# Interface mutations in a minibinder against a DUF985 protein

The starting design is a 63-residue minibinder, two helices joined by a loop, set against a DUF985 domain-containing protein from Sphingomonadales. All structures and outcomes described here are computed predictions, plausible but untested by experiment.

Target sequence: MFARHKAREHRQDGGQAMDESARAIVDRLGLAPHPEGGWYRETWRAPAEPGVRTAGTAIHFLLEAGQRSHWHRVDAAEIWLWHAGAPLTLSLADSAAGPVRTVRMGGDVLAGESPQAVVPAHAWQAAAPEGGWTLVSCVVAPGFDFAGFELAPPDWAPAAG

Starting design: MKDLEELFERMFGMMLTQHFQKENSGKDYEIDDFSDEELEEIFELALKFFKKFLKKYKKYYLK

In silico complex, binder last:
Amino acid sequence: MFARHKAREHRQDGGQAMDESARAIVDRLGLAPHPEGGWYRETWRAPAEPGVRTAGTAIHFLLEAGQRSHWHRVDAAEIWLWHAGAPLTLSLADSAAGPVRTVRMGGDVLAGESPQAVVPAHAWQAAAPEGGWTLVSCVVAPGFDFAGFELAPPDWAPAAG
Amino acid sequence: MKDLEELFERMFGMMLTQHFQKENSGKDYEIDDFSDEELEEIFELALKFFKKFLKKYKKYYLK
Repeated sequence: MFARHKAREHRQDGGQAMDESARAIVDRLGLAPHPEGGWYRETWRAPAEPGVRTAGTAIHFLLEAGQRSHWHRVDAAEIWLWHAGAPLTLSLADSAAGPVRTVRMGGDVLAGESPQAVVPAHAWQAAAPEGGWTLVSCVVAPGFDFAGFELAPPDWAPAAG
Repeated sequence: MKDLEELFERMFGMMLTQHFQKENSGKDYEIDDFSDEELEEIFELALKFFKKFLKKYKKYYLK
């Protein structure tokens, strides 16, 4: 993939090299840079007739330590499913006016981490790993369409509640 | 995001993926899987969306 190779060769200004495990996962799963930040690959898209929006899509999504999925929204519900790595802070706001609420995602259910979370359609969402890389899947239903995707300006966030 | 070229490349990549996987769900593609005409059409569509994005957020990206 065009963008995948270019991103693989870059080091961020003042940044560190990608964690070896994160790099191996990116390479193994064939992940490419996402406009919101992080690395992704669409792994499933439900069959649909031409012109009909598909019932769902799924991606693998990886955030490196220090990376973020920047504030964005989609015109469909999105399910986050934590798989591996560090816990993830998922932030949500129903509108630009806030309030912002958070879900701590991870595999330690007995410690109160949620392995699954749903972002409602049109809600603002952002995510950041806590101290390391995080691997998740994201499912969008009805399926992801770029026309329904909105990425916020770099310094923008919903108002705090 | 600190590089507009990088952002456009990521948007273009997403549009290639979406276009390919509408009929090839879960499969990988190579750039050679697209005809020159398909690449040009997808590029122009990506550029259209990128211009719309920049117009909305001009003060953050085009100082």

Residues belong to the binder unless marked as the target's. On helix 1, L7, M11, M14 and M15 cover a largely nonpolar target patch formed by H34, P35, Y40, F144 and F146. R10 and Q18 hydrogen-bond to the backbone of that patch. The loop meets target R41 and R45, while helix 2 runs along the target from F146 to P154. This design is the current lead until a mutant outperforms it.

## 1. K22R and K56R

The K22R/K56R pair is predicted to be harmless but brings no gain, so it is not kept. R56 preserves the salt bridge to target E150. In a shifted pose, R22 pairs with target D145 but lies near the positive target R45, so attraction and repulsion may cancel.

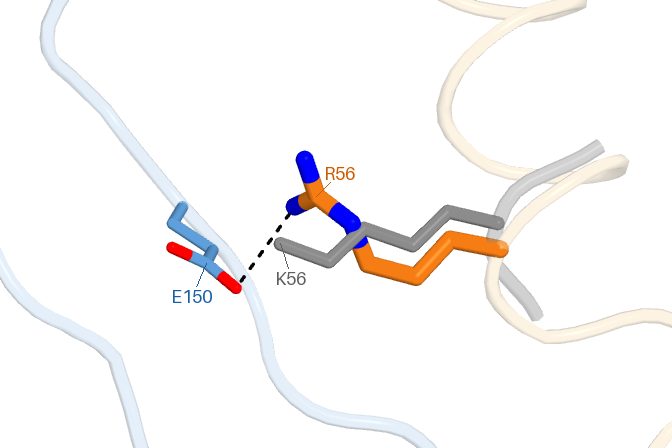
K56R beside target E150, with the old side chain gray, the new one orange and target residues blue. Throughout, dashed lines are the polar contacts of just the one model drawn; the description keeps to bonds found in a majority of the models.

## 2. M11Q and Y57F

The predicted effect of M11Q with Y57F is negative. The mutant cannot be placed reliably on the target. Polar glutamine may poorly replace M11 against target P35 and F146, and phenylalanine lacks the hydroxyl that bonded Y57 to target E150.

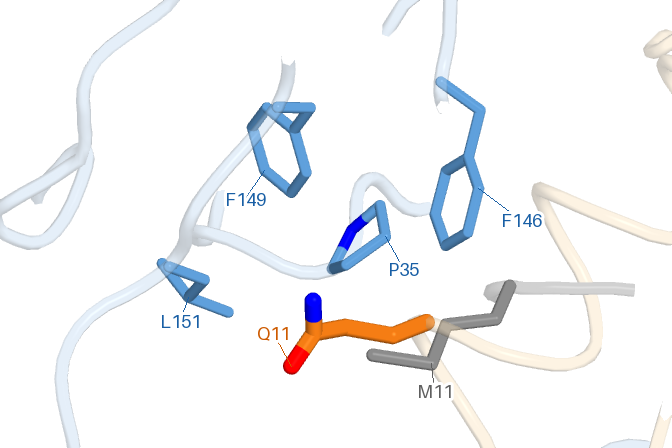
M11Q with target P35, F146, F149 and L151.

## 3. E6Q and K27L

The E6Q/K27L mutant is expected to be a much weaker binder. Its position on the target is uncertain. E6 and K27 only grazed target Q12 and R41, respectively, so their contacts do not explain the loss.

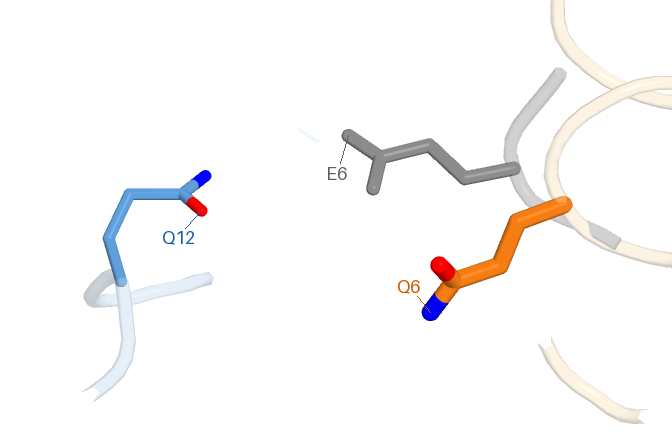
E6Q near target Q12, with the mutant laid onto the earlier pose.

## 4. Q21I and G26K

Together, Q21I and G26K are predicted to be very harmful. No dependable binding mode emerges. Isoleucine cannot reproduce the side-chain hydrogen bond from Q21 to the backbone of target E42. Lysine may also disfavor the loop shape that let the G26 backbone bond to target R41.

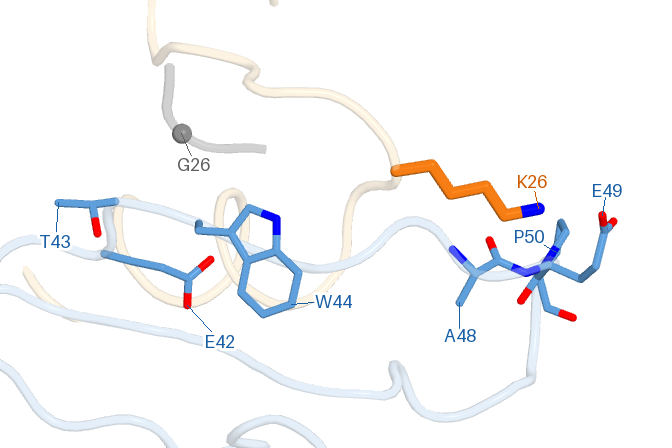
G26K overlaid on the earlier pose, with target E42, T43, W44 and E49.

## 5. T17R and F49Y

The T17R/F49Y mutant outperforms the starting design in silico and becomes the current lead. Y49 rests on target F146 and A147 as phenylalanine did, and R17, like threonine, only skims the surface near target Y40. These similar contacts leave the gain unexplained.

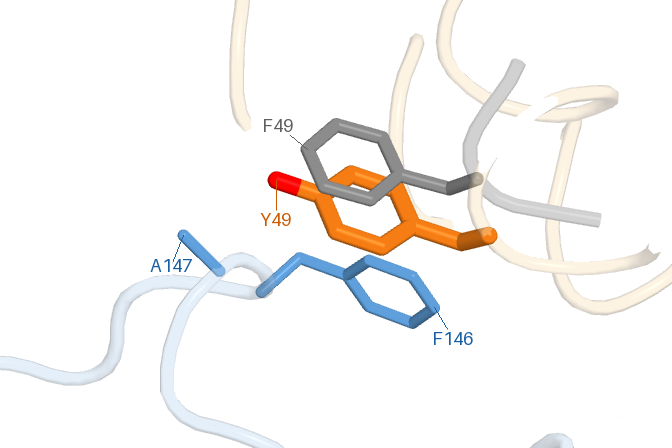
F49Y with target F146 and A147.

## 6. M14F and F43Y

For M14F with F43Y, the predicted effect is positive, and both are carried forward. F14 keeps the methionine's contacts with target H34, P35, Y40, F144 and F146, a ring-rich pocket that plausibly suits an aromatic side chain. The pose shifts, and Y43 meets target F2, A3 and K6, whereas F43 had no consistent partner. Either mutation could be responsible.

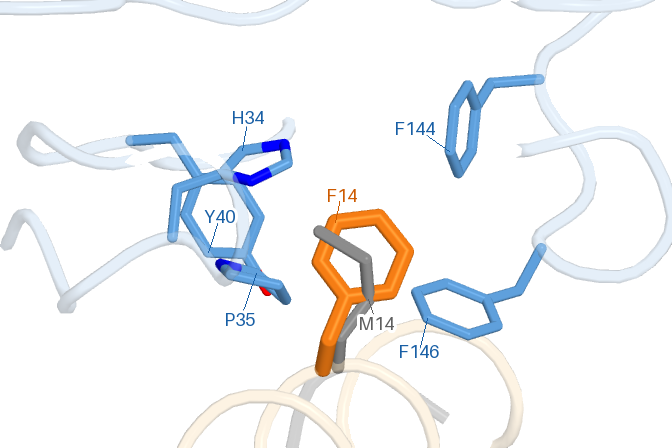
M14F among target H34, P35, Y40, F144 and F146.

## 7. R17D and Y49F

Combining R17D with Y49F gives a mutant that underperforms badly in silico. Position 17 trades contact with target A32 for a hydrogen bond to target Y40, while F49 keeps the tyrosine's packing partners. R10 and Q18 lose their bonds to the target backbone, which may outweigh new salt bridges to target K6.

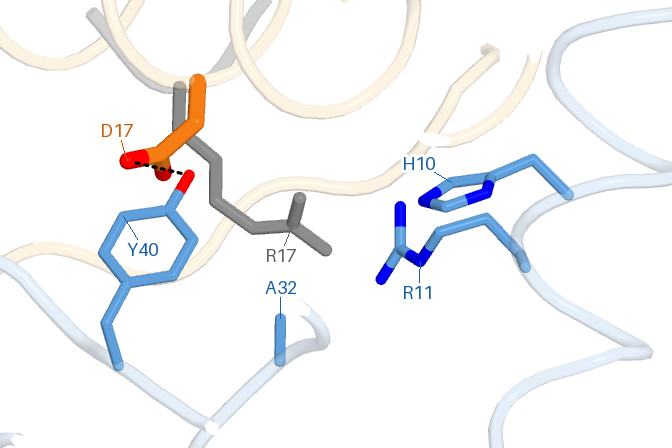
R17D with target H10, R11, A32 and Y40.

## 8. Y43F and Y49D

Y43F and Y49D are predicted to be harmful as a pair. The pose moves, and F43 lets go of target F2, A3 and K6, suggesting that the hydroxyl helps seat this ring. The short, charged D49 still touches target F146 but no longer target A147.

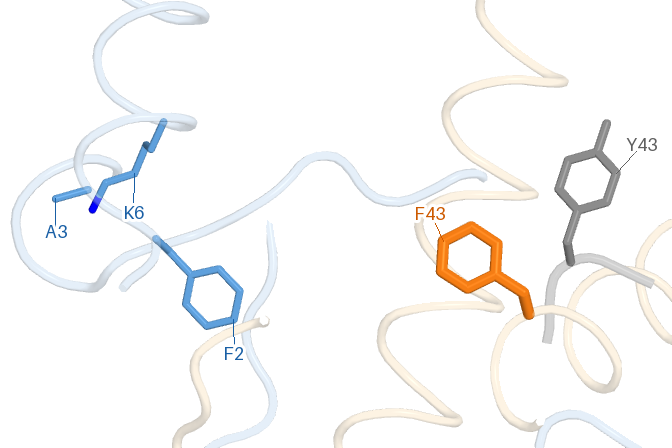
Y43F with target F2, A3 and K6.

## 9. Y43F and Y49F

The double reversion Y43F/Y49F is expected to yield a far weaker binder. F43 again disengages as the pose shifts, and position 49 exchanges target A147 for target F149. Only two hydroxyls have been removed, so at least one appears important, perhaps for orienting the binder.

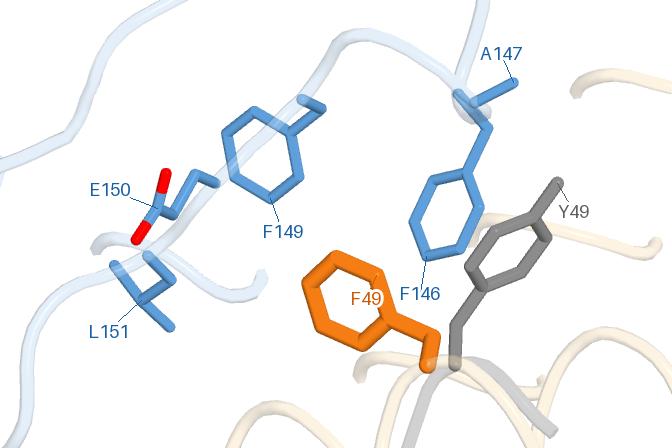
Y49F with target F146, A147, F149, E150 and L151.

## 10. F34L and F53Y

F34L with F53Y is predicted to be helpful, and this mutant becomes the current lead. Position 34 bonds to target R4 through its backbone with either side chain. Y53 stays against target L151, leaves target P153 and adds a hydrogen bond to the backbone of target A152. That bond may contribute, as may new links from K22 to target D145 and Y57 to target E150.

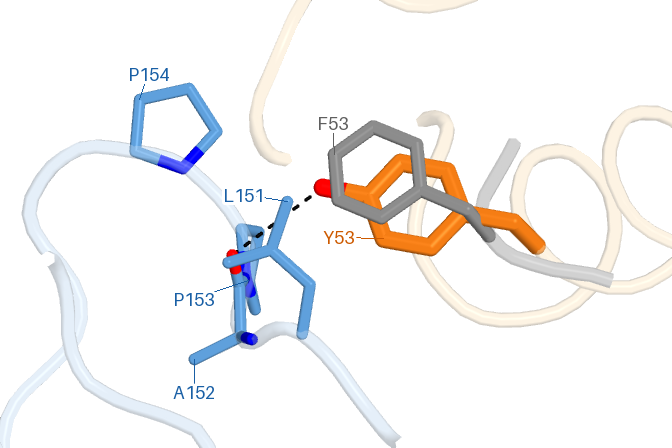
F53Y with target L151, A152, P153 and P154.

## 11. R17E and K22R

The predicted effect of R17E with K22R is strongly negative. E17 gains a salt bridge to target R11, while position 22 switches from target D145 to target E42 and sits near the like charge of target R45. R10 also loses its hold on target P33 and H34, a cost the new ion pairs apparently cannot cover.

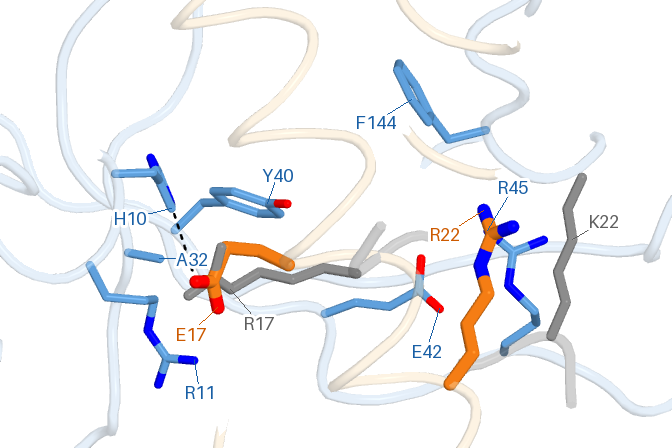
R17E and K22R with target R11, A32, E42 and R45.

## 12. F14I and Q18D

The F14I/Q18D mutant underperforms by a wide margin in silico. In the altered pose, the smaller, branched I14 reaches only target F146 in the pocket that F14 filled. D18, lacking an amide to donate a hydrogen bond, loses the link to that residue's backbone. Both changes probably loosen the center of the interface.

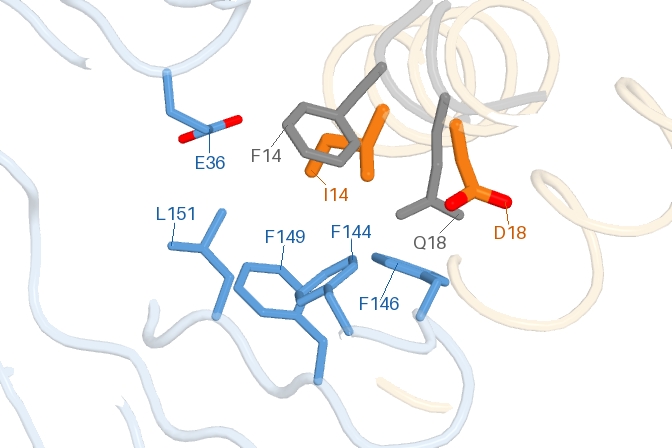
F14I and Q18D near target F144 and F146, with the old binder laid onto the new pose.

## 13. R17Q and L34E

A much weaker binder is expected from R17Q with L34E. Position 17 leaves target A32 for target Y40, R41 and the E42 backbone, while E34 retains the backbone bond to target R4. The damage may be indirect, since Q18, K22 and Y53 each lose a polar link to the target.

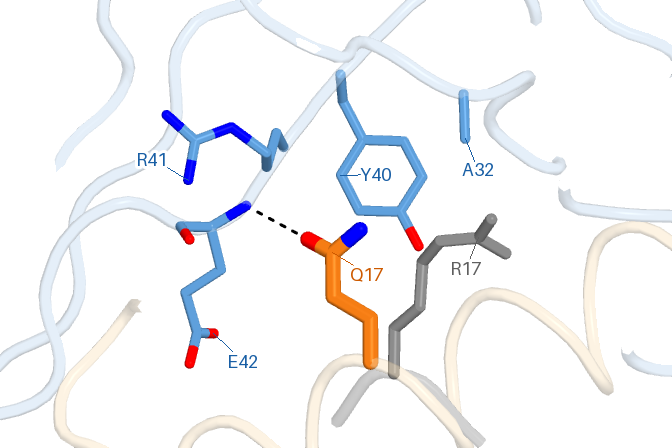
R17Q with target A32, Y40, R41 and E42.

## 14. M11L and D32Q

M11L plus D32Q is predicted to be severely harmful. Leucine keeps target F146 but, unlike the longer methionine, misses target P35. Neutral Q32 gives up the aspartate's salt bridges to target R4 and R8. Either loss could matter, as could the separation of R10 from target P33 and H34.

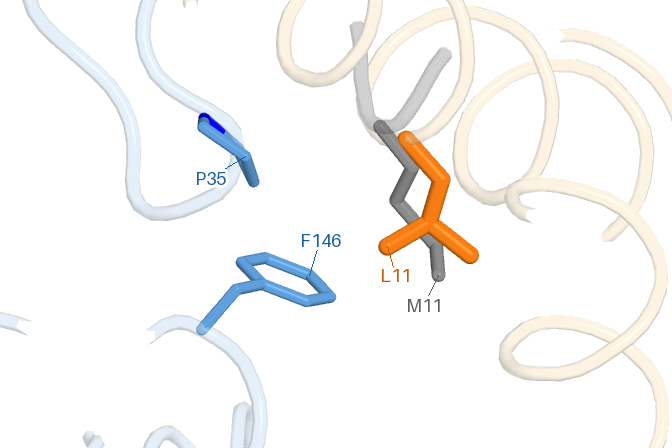
M11L with target P35 and F146.

## 15. M15L and S35T

The M15L/S35T mutant is expected to be a stronger binder and takes over as the current lead. L15 lies against target F146 as methionine did, and T35, like serine, only brushes target R4. The benefit may come from a better-seated loop, as S25 gains packing against target R45 and G26 a backbone bond to target R41.

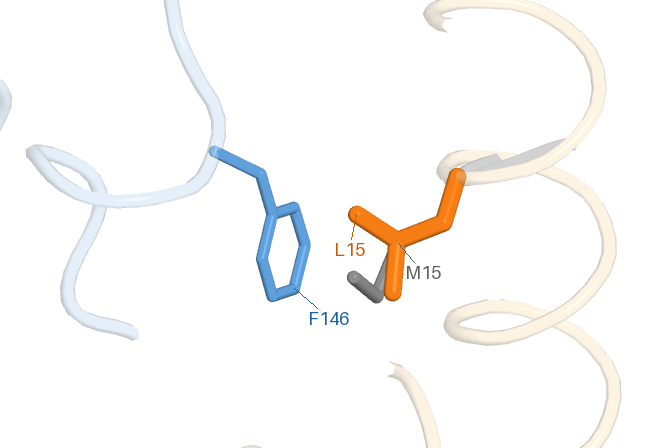
M15L beside target F146.

## 16. G26S and Y49R

With G26S and Y49R, the predicted effect is sharply negative. S26 loses the glycine's bond to target R41, and neighboring S25 releases target R45, suggesting that the loop relies on glycine's flexibility. R49 still contacts target F146 and A147 but brings a charge to that nonpolar surface.

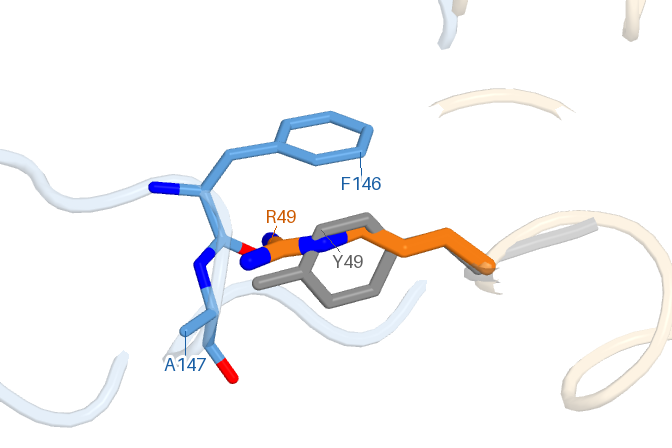
Y49R with target F146 and A147.

## 17. L7I and Y49W

In silico, the L7I/Y49W mutant greatly underperforms the current lead. I7 loses the leucine's contact with target P35, and the bulkier W49 meets target F149 instead of target A147. R10 and M11 also lose packing along target P33 to P35, so helix 1 may fit less closely.

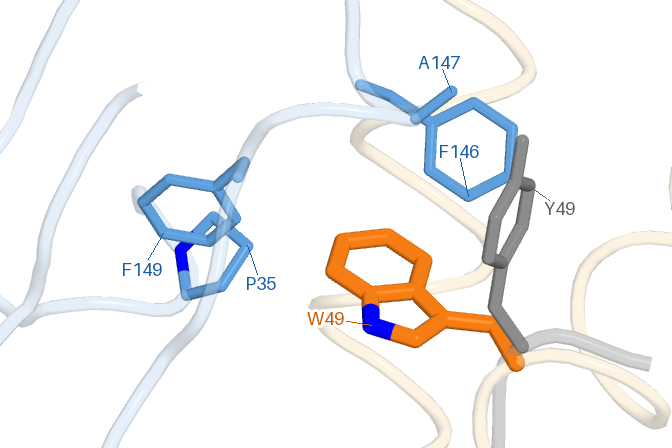
Y49W with target P35, F146, A147 and F149.

## 18. D36M and E40N

The D36M/E40N combination is predicted to be harmful. Both acidic residues touched target M1, and D36 formed a salt bridge with target R4. Neither replacement holds a lasting contact and the pose shifts, consistent with losing an anchor on the target's basic N-terminal segment.

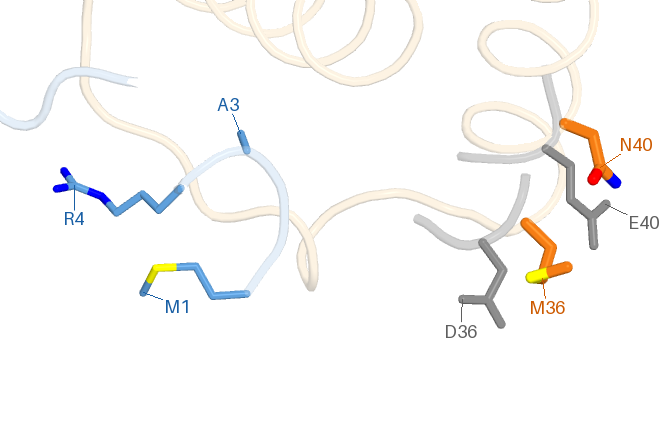
D36M and E40N with target M1, A3 and R4.

## 19. R10Q and F14Y

R10Q with F14Y is expected to make a weaker binder. Both positions keep their packing partners, but Q10 lacks the arginine's hydrogen bond to the backbone of target H34. That loss, or the cost of placing the Y14 hydroxyl in a largely nonpolar pocket, may explain the decline.

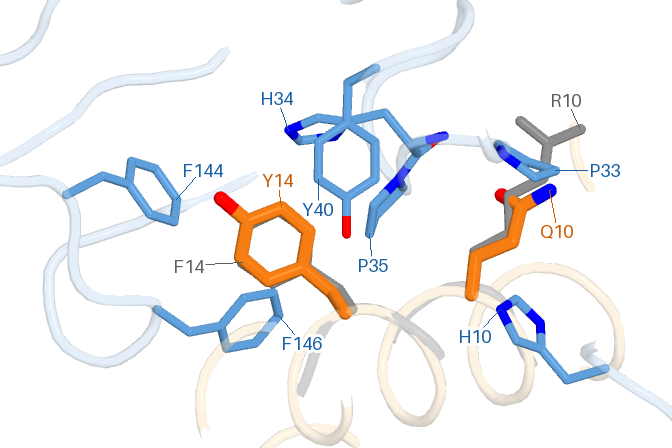
F14Y and R10Q with target P33, H34, P35, Y40, F144 and F146.

## The final design and what the target favors

The best design is mutant 15, which far outperforms the start in silico and has a confidently predicted interface. It carries M14F, M15L, T17R, F34L, S35T, F43Y, F49Y and F53Y.

Final design: MKDLEELFERMFGFLLRQHFQKENSGKDYEIDDLTDEELEEIYELALKYFKKYLKKYKKYYLK

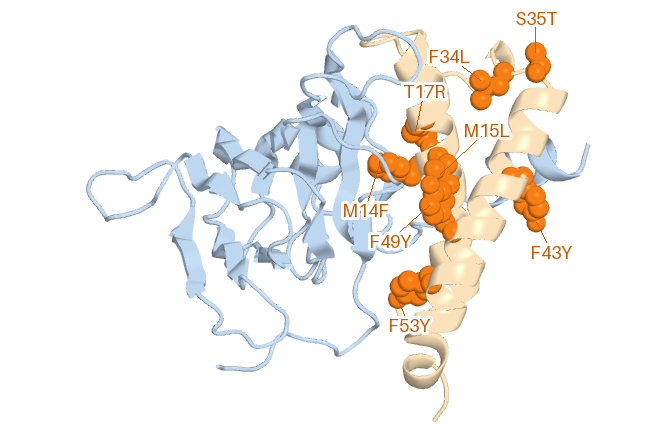
The final complex, with the target pale blue, the binder pale orange and side chains that differ from the start as orange spheres.

Because the mutations came in pairs, preferences at single positions are inferences. The predictions favor a nonpolar core over target P35 and F146, with phenylalanine at 14 supported by L7, M11 and L15. Around it, they favor side chains that can bond to the target backbone (R10, Q18 and Y53), along with R17 and tyrosines at 43 and 49. They also favor matched charges: D32 and D36 facing the target's N-terminal arginines, and K22 and K56 facing target D145 and E150.

The predictions argue against replacing G26, putting isoleucine at 7 or 14, substituting the tyrosines at 43 and 49, or removing the acidic anchors. They also disfavor new polar contacts, such as those of aspartate, glutamate or glutamine at 17, when these come with the loss of the bonds that R10 or Q18 make to the target backbone.